Interviewer: The target is the large polyvalent protein associated domain-containing protein from Flavonifractor.

Target sequence: MTRLFYEKMLTDRFPNLQWVRVCTSAPYTVTVYACDANLDLDESTISQIQRFLSEMGMASCIHKVKHYFELQNDEVFPIGQIPDRVKSVALKGAVSYTGIQAALNAAFPPIDPERIEVDKSVVTFHLRKEEYWTPYQRRFAELMLTEILPVGSTAKVDTGVSTS

Starting binder: SREKVRKVLRILAYFFIKKGLSALYEIAKDLEDNDASQDRVLRILKIILKKIESGSLPPKYQDKDVISILRVAIEELS

In silico complex, binder last:
Amino acid sequence: MTRLFYEKMLTDRFPNLQWVRVCTSAPYTVTVYACDANLDLDESTISQIQRFLSEMGMASCIHKVKHYFELQNDEVFPIGQIPDRVKSVALKGAVSYTGIQAALNAAFPPIDPERIEVDKSVVTFHLRKEEYWTPYQRRFAELMLTEILPVGSTAKVDTGVSTS
Amino acid sequence: SREKVRKVLRILAYFFIKKGLSALYEIAKDLEDNDASQDRVLRILKIILKKIESGSLPPKYQDKDVISILRVAIEELS
Repeated sequence: MTRLFYEKMLTDRFPNLQWVRVCTSAPYTVTVYACDANLDLDESTISQIQRFLSEMGMASCIHKVKHYFELQNDEVFPIGQIPDRVKSVALKGAVSYTGIQAALNAAFPPIDPERIEVDKSVVTFHLRKEEYWTPYQRRFAELMLTEILPVGSTAKVDTGVSTS
Repeated sequence: SREKVRKVLRILAYFFIKKGLSALYEIAKDLEDNDASQDRVLRILKIILKKIESGSLPPKYQDKDVISILRVAIEELS
């Protein structure tokens, strides 16, 4: 299940939540930041969200629930616009580690890595040697590739370029 | 009026991101992107200001410039 799928699942189950942000806050750790239209999040709602995620979320992940205003205390940066193709892939069913290649091909057709390496919670996309990416393009690609991974995981892009 | 609301939200979003207030930035962008009514925007801004002035939010929100721009925005939309 991706970050966007978690947010949809939460807003469907808890329609009174006005702002919801799901974040991979550590390896296999998922933090939900939420509040209602009055910018409140009471203890009863926190307990209900925690119970829901324990039943319906990824069993491999630890789930935390915090008030939406704690985003900056945890240094969660804003996410820019996510391309529709990426959203479409991210919102389809449960995305698994075995499904990463299919998700990549659907969301990022131009990206054809030489190898995809899964090491615990880190998924590294090893690009072909002849590709040059600016640090900005690399970071943006990592952020967008993370959107098609299960929550609790992060994407890295490796160009394969070595300095001599 | 809708144009005025959008301009105010855009200014607030820019200010909040410069101050590192990611939650307020996201709220301002959400209200702008969904073309929120003047009444809804006013209500949300007043709630935010009240929470800041009561001291119920983290210390990073206890910024005189944040309070000032919120008061100006509320006055503009009133």

Designer: All structures and binding effects discussed here are computed, and none is measured.

Interviewer: Does Y61F in the binder improve binding, or is it a liability?

Designer: Neither; it's predicted to be about neutral. This loop tyrosine hydrogen-bonds to the target's Q72 and the backbone of its F69. Phenylalanine loses those bonds but still packs against both residues, while binder S22 gains a hydrogen bond to Q72. The hydroxyl seems dispensable, and the starting design remains the parent.

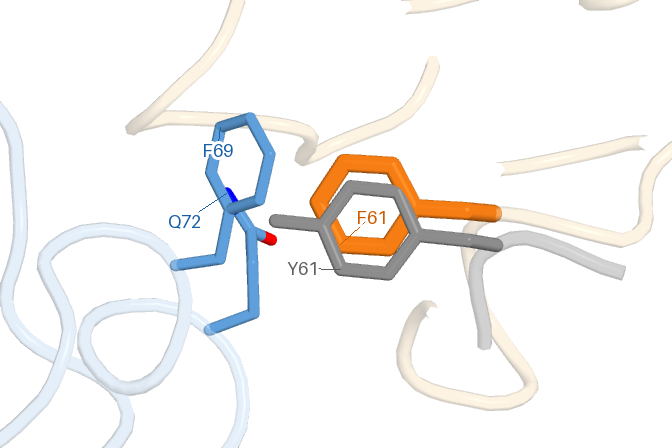
Y61F beside target F69 and Q72, with the old side chain gray, the new one orange and target residues blue. Each close-up shows one of several predicted models, with close polar atoms joined by dashes; the text counts only contacts that most of the models share.

Interviewer: Does A23L/I27A favour binding or disfavour it?

Designer: It strongly disfavours it in the prediction, so we keep the parent. In the binder's second helix, A23 touches target Y68, F69 and L71, and I27 lies against W19, Y68 and F69. The variant has no reliable placement on the target. Leucine might crowd a tight spot, or alanine might leave a hydrophobic gap; I can't separate the two.

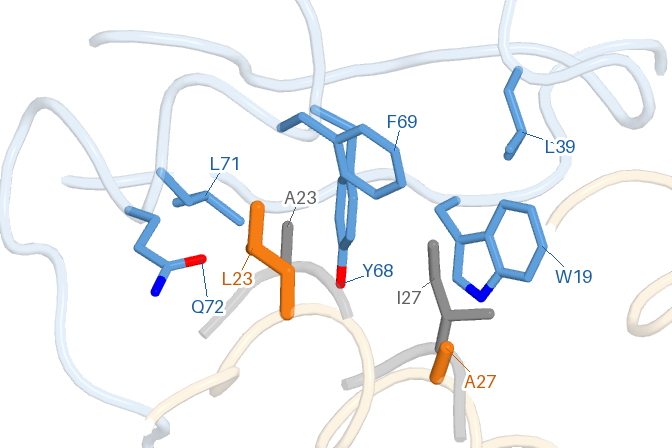
A23L/I27A with target W19, Y68, F69 and L71.

Interviewer: Will the target be bound less tightly after I27L/I47K?

Designer: Yes, far less tightly, the model suggests, and the parent stays. Again no dependable complex emerges. Leucine changes the shape facing the target's aromatic residues, and lysine brings a charge to the third helix, where I47 meets target N38 and L39. Both poorly placed variants alter I27, which casts suspicion on that position without proving it responsible.

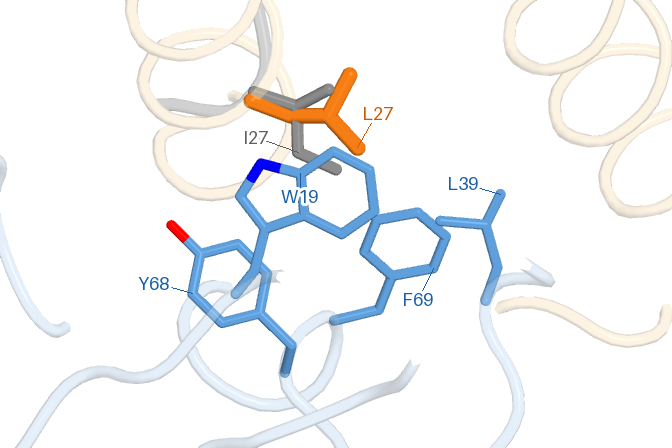
I27L with target W19, L39, Y68 and F69.

Interviewer: Predict the outcome of I47T/L57V on complex formation.

Designer: It's predicted to be roughly unaffected, so neither mutation is kept. Threonine still reaches target N38 and L39, and valine in the loop still touches target F69. That ring loses contact with binder I27 and gains it with binder P58. Slightly smaller side chains appear tolerable at both sites.

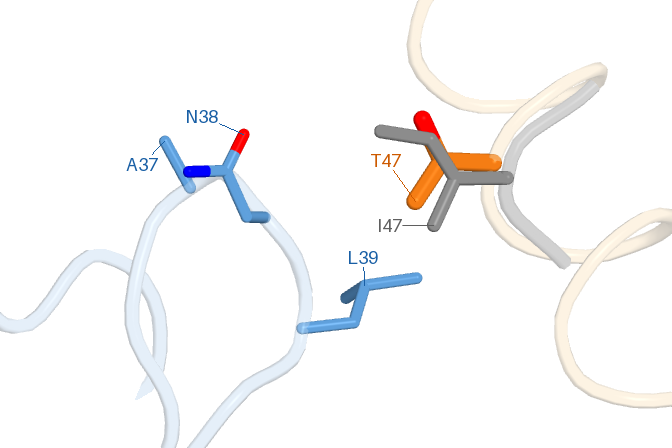
I47T with target A37, N38 and L39.

Interviewer: Would I48A/L57F help or hurt the interaction?

Designer: It's expected to help, and this becomes the parent. Shortening I48 in the third helix nearly removes its contact with target L39, but F57 now spans L39 and F69, where leucine reached only F69. Binder A23 also loses touch with target L71. The ring may fill room that alanine frees, though neither mutation can take the credit alone.

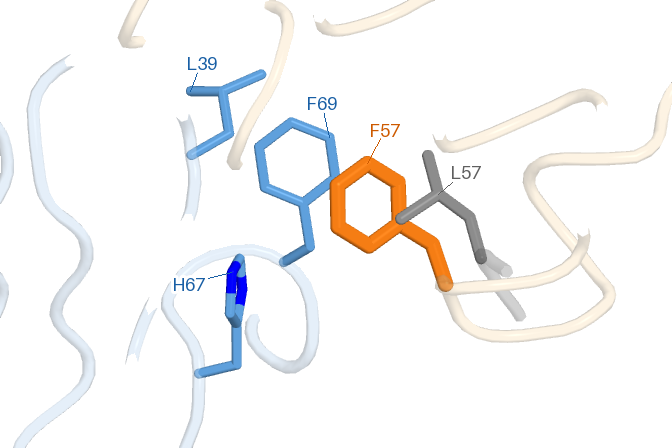
L57F with target L39, H67 and F69.

Interviewer: Any binding benefit from A23P?

Designer: Yes, a predicted benefit, and it's carried forward. Alanine packs against target Y68 and F69, and its backbone hydrogen-bonds to Q72. Proline gives up that bond but nestles against Y68, F69, L71 and Q72. Its compact ring probably fills the site better, and proline is often comfortable near the start of a helix, as here. Elsewhere, binder K60 gains contact with Q72, Y61 loses its hydrogen bond to Q72, and I17 leaves target P78.

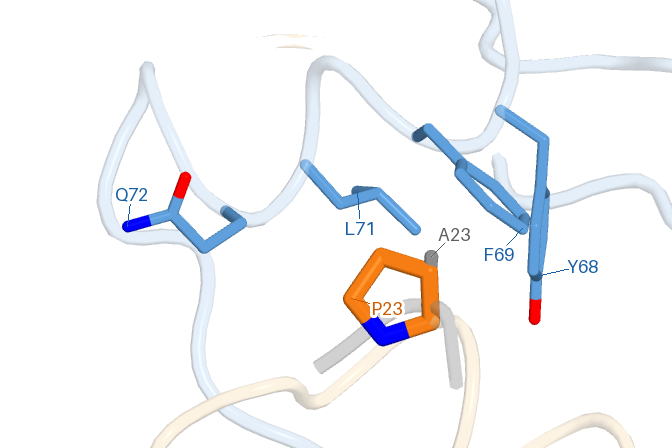
A23P with target Y68, F69, L71 and Q72.

Interviewer: Does S22V/A36F improve binding, or is it a liability?

Designer: It's a predicted liability, so the parent stands. Binder S22, early in the second helix, hydrogen-bonds to the backbone of target V76. Valine can't, though it still touches P78, and the binder's backbone at 20 and 22 now bonds to target Q72. In a binder loop, F36 reaches target Q18, where alanine had no lasting contact, while F57 loses a contact with target H67.

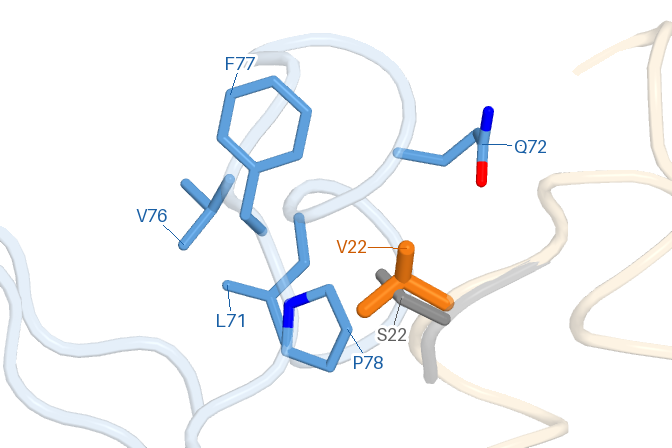
S22V with target Q72, V76 and P78.

Interviewer: Does S22V alone favour binding or disfavour it?

Designer: Disfavours it, by the prediction, so it isn't adopted. The hydrogen bond to target V76 disappears while packing on P78 remains. Binder G20 and L21 pick up contacts with target Q72, but in this parent they apparently don't make up for the serine. That could explain the previous result without blaming A36F.

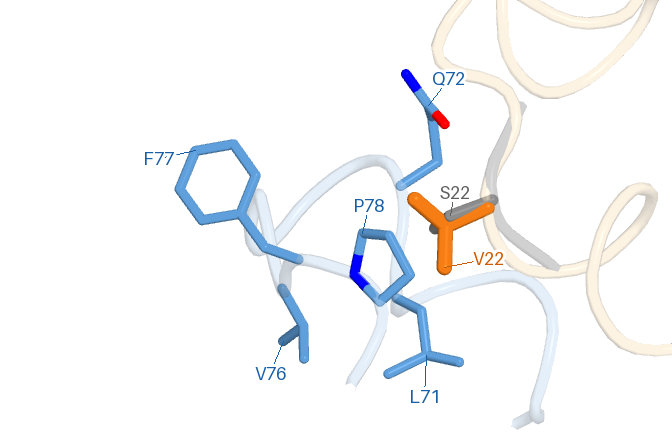
S22V alone with target Q72, V76 and P78.

Interviewer: Will the target be bound less tightly after S22V/L31M?

Designer: Yes, less tightly in the model, and the parent is unchanged. Valine again trades the bond to target V76 for backbone bonding to Q72. Binder L31, in the second helix, only grazes target W19, and methionine makes no persistent contact, so it offers no evident compensation.

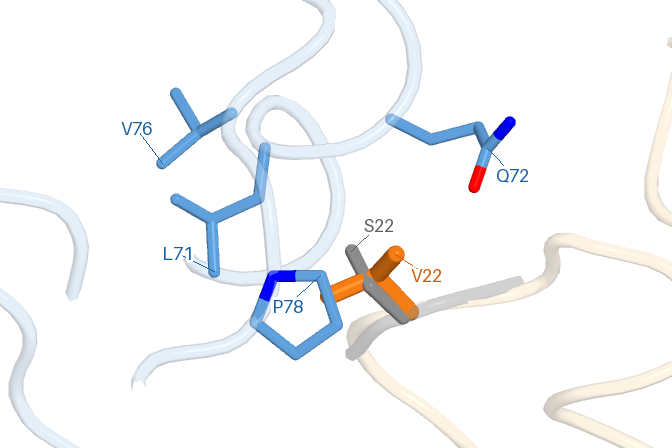
S22V, from S22V/L31M, with target Q72, V76 and P78.

Interviewer: What do you predict for complex formation with S22V/Y61F?

Designer: It's predicted to be favoured, and the pair enters the parent. The backbone of binder G20 and V22 bonds to target Q72. F61 loses tyrosine's bond to the backbone of target F69 but stays against F69 and Q72, and binder P58 gains contact with F69.

Valine alone did worse on this same parent, and Y61F was neutral in the starting design, so the effect seems to depend on context. Removing the hydroxyl might let the binder settle better around Q72. However, those backbone bonds also appear in poorer variants, so the contacts don't fully explain the gain.

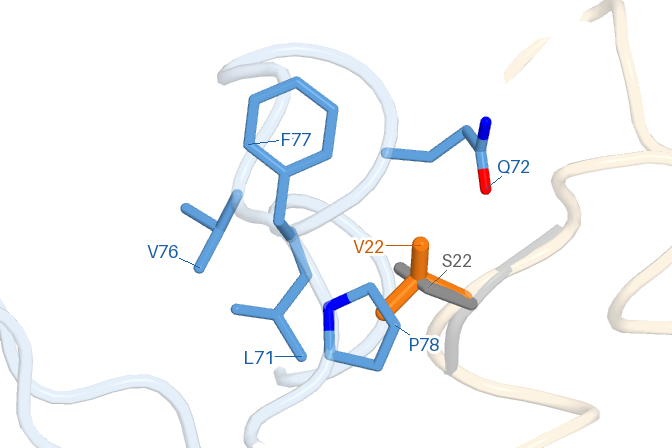
S22V, from S22V/Y61F, with target Q72, V76 and P78.

Interviewer: Would R40E help or hurt?

Designer: Neither, really, as modelled, so arginine stays. From the third helix it hydrogen-bonds to target Q18, which glutamate hardly reaches. Binder R43 gains a hydrogen bond to the backbone of target A37, possibly offsetting the loss.

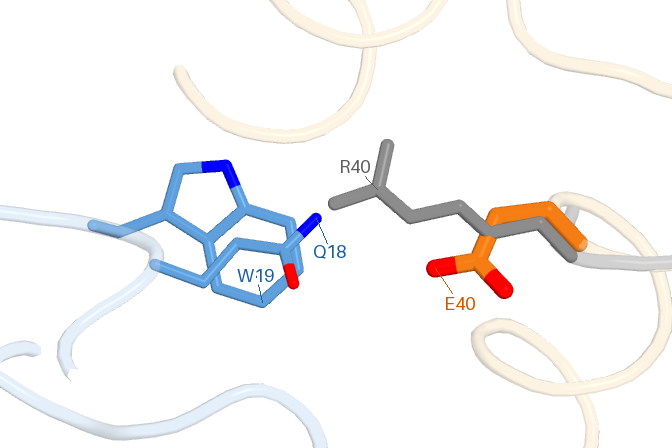
R40E with target Q18 and W19.

Interviewer: Any binding benefit from F57L?

Designer: No predicted benefit and no real harm, so F57 remains. Phenylalanine touches target L39, H67 and F69, while leucine retains only F69. The ring's extra reach therefore seems unnecessary in this parent, which cautions against crediting it alone for the I48A/L57F gain.

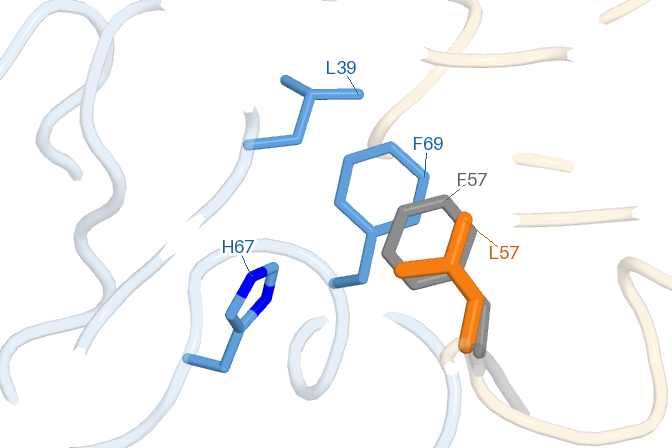
F57L with target L39, H67 and F69.

Interviewer: Does D30S improve binding, or is it a liability?

Designer: Neither; the prediction is about level, and we retain aspartate. In the second helix, D30 both packs against target W19 and hydrogen-bonds to it. Serine loses the packing but preserves the bond, suggesting that a small polar side chain is enough without the charge.

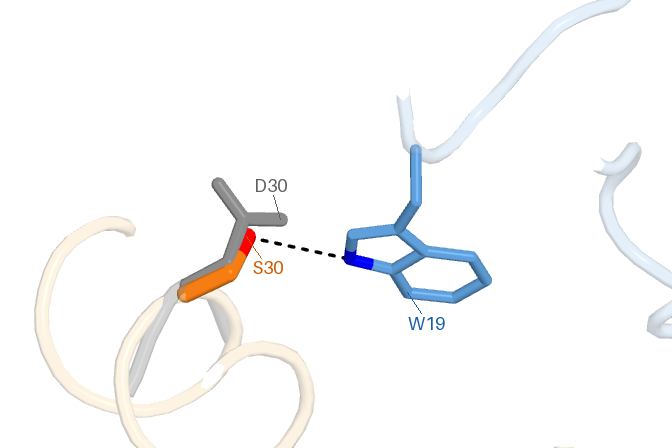
D30S with target W19.

Interviewer: Does D39K favour binding or disfavour it?

Designer: Neither, it seems from the model, and the parent stays. Position 39 in the binder's third helix makes no sustained target contact with either side chain, which is probably why reversing its charge matters so little.

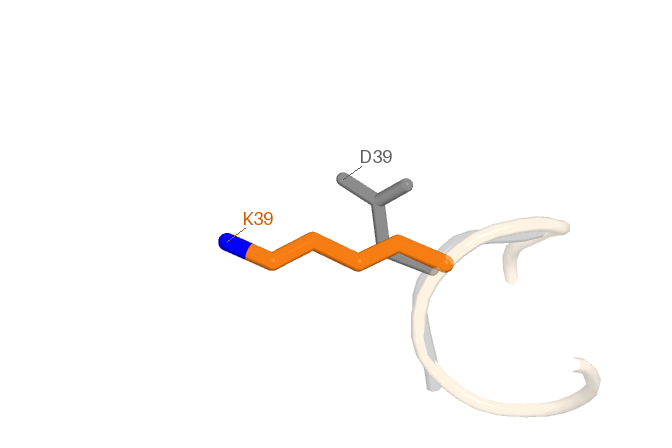
D39K, with no target residue near enough to draw.

Interviewer: Will the target be bound less tightly after A36F/R40E?

Designer: No, about equally tightly, going by the prediction, so neither is taken up. Binder F36 adds packing against target Q18, while E40 loses arginine's hydrogen bond to it. Since R40E alone is also neutral, the added ring appears to contribute little.

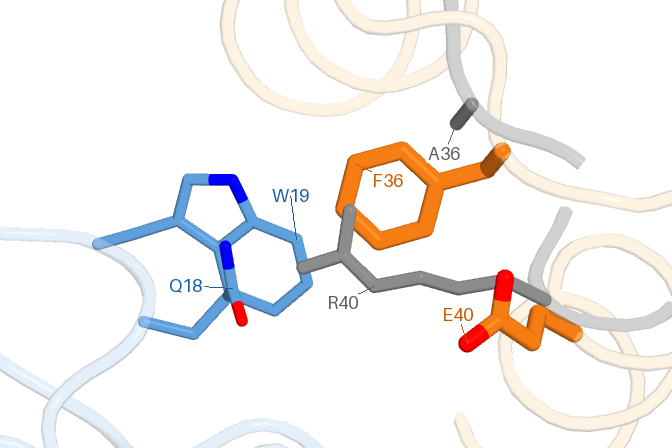
A36F/R40E with target Q18 and W19.

Interviewer: Predict the outcome of L24Y/E26R on complex formation.

Designer: It's predicted to be strongly disfavoured, and the parent is kept. Both sites are in the second helix. E26 forms a salt bridge with target R21 and packs against P78; arginine loses both and only brushes Y68. Y24 touches target F69 as leucine did, but binder P58 loses that contact. Placing a positive charge near R21 is the likelier cause, although tyrosine's bulk may contribute.

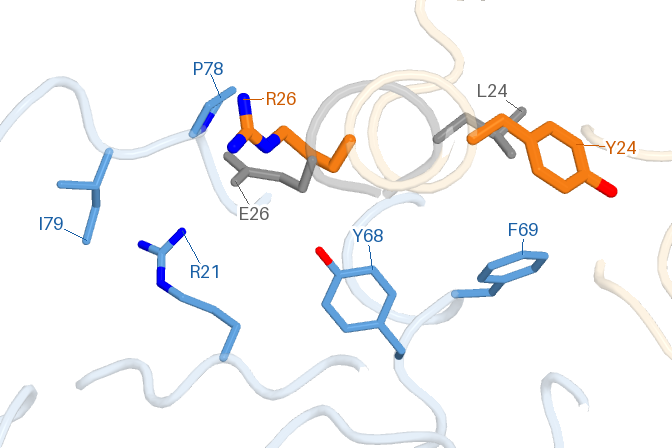
L24Y/E26R with target R21, Y68, F69 and P78.

Interviewer: Which design comes out best overall?

Designer: The one carrying S22V/A23P/I48A/L57F/Y61F. It's predicted to bind far better than the starting design, with a confidently modelled interface.

Its sequence: SREKVRKVLRILAYFFIKKGLVPLYEIAKDLEDNDASQDRVLRILKIALKKIESGSFPPKFQDKDVISILRVAIEELS

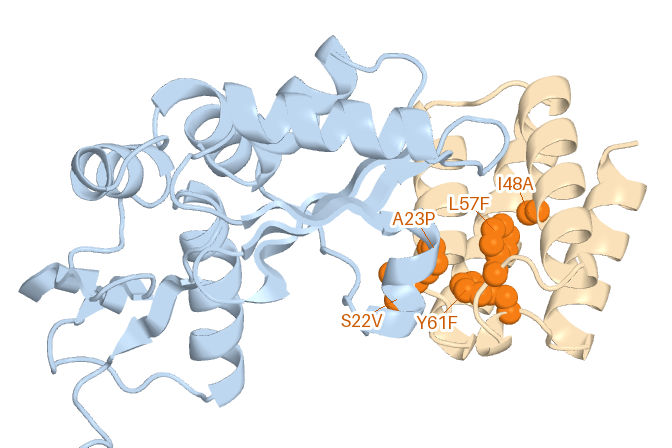
The final complex, with the target pale blue, the binder pale orange and side chains that differ from the start as orange spheres.

Interviewer: What does this target want from a binder?

Designer: The predictions favour hydrophobic cover for the target's W19, Y68 and F69, supplied by the binder's second helix and the loop after its third. Proline at 23 has the clearest individual support. Around it, the best design keeps L24 on target F69, I27 across all three aromatics, and Y25 on target P78. Position 57 accepts leucine or phenylalanine, with the gain arising when F57 accompanies A48. Valine at 22 is favoured together with F61; alongside tyrosine at 61, serine does better.

Among polar contacts, the predictions favour keeping an acid at binder 26 opposite target R21 and a small hydrogen-bonding side chain at 30 for W19. Binder R43 bonding to target N38 and K51 pairing with target D40 persist, though neither is tested. Binder positions 36, 39 and 40 look permissive.

The combinations to avoid are A23L/I27A, I27L/I47K and L24Y/E26R. Each reshapes the packing on the aromatic patch, two also introduce a positive charge at the interface, and all are predicted to weaken binding greatly.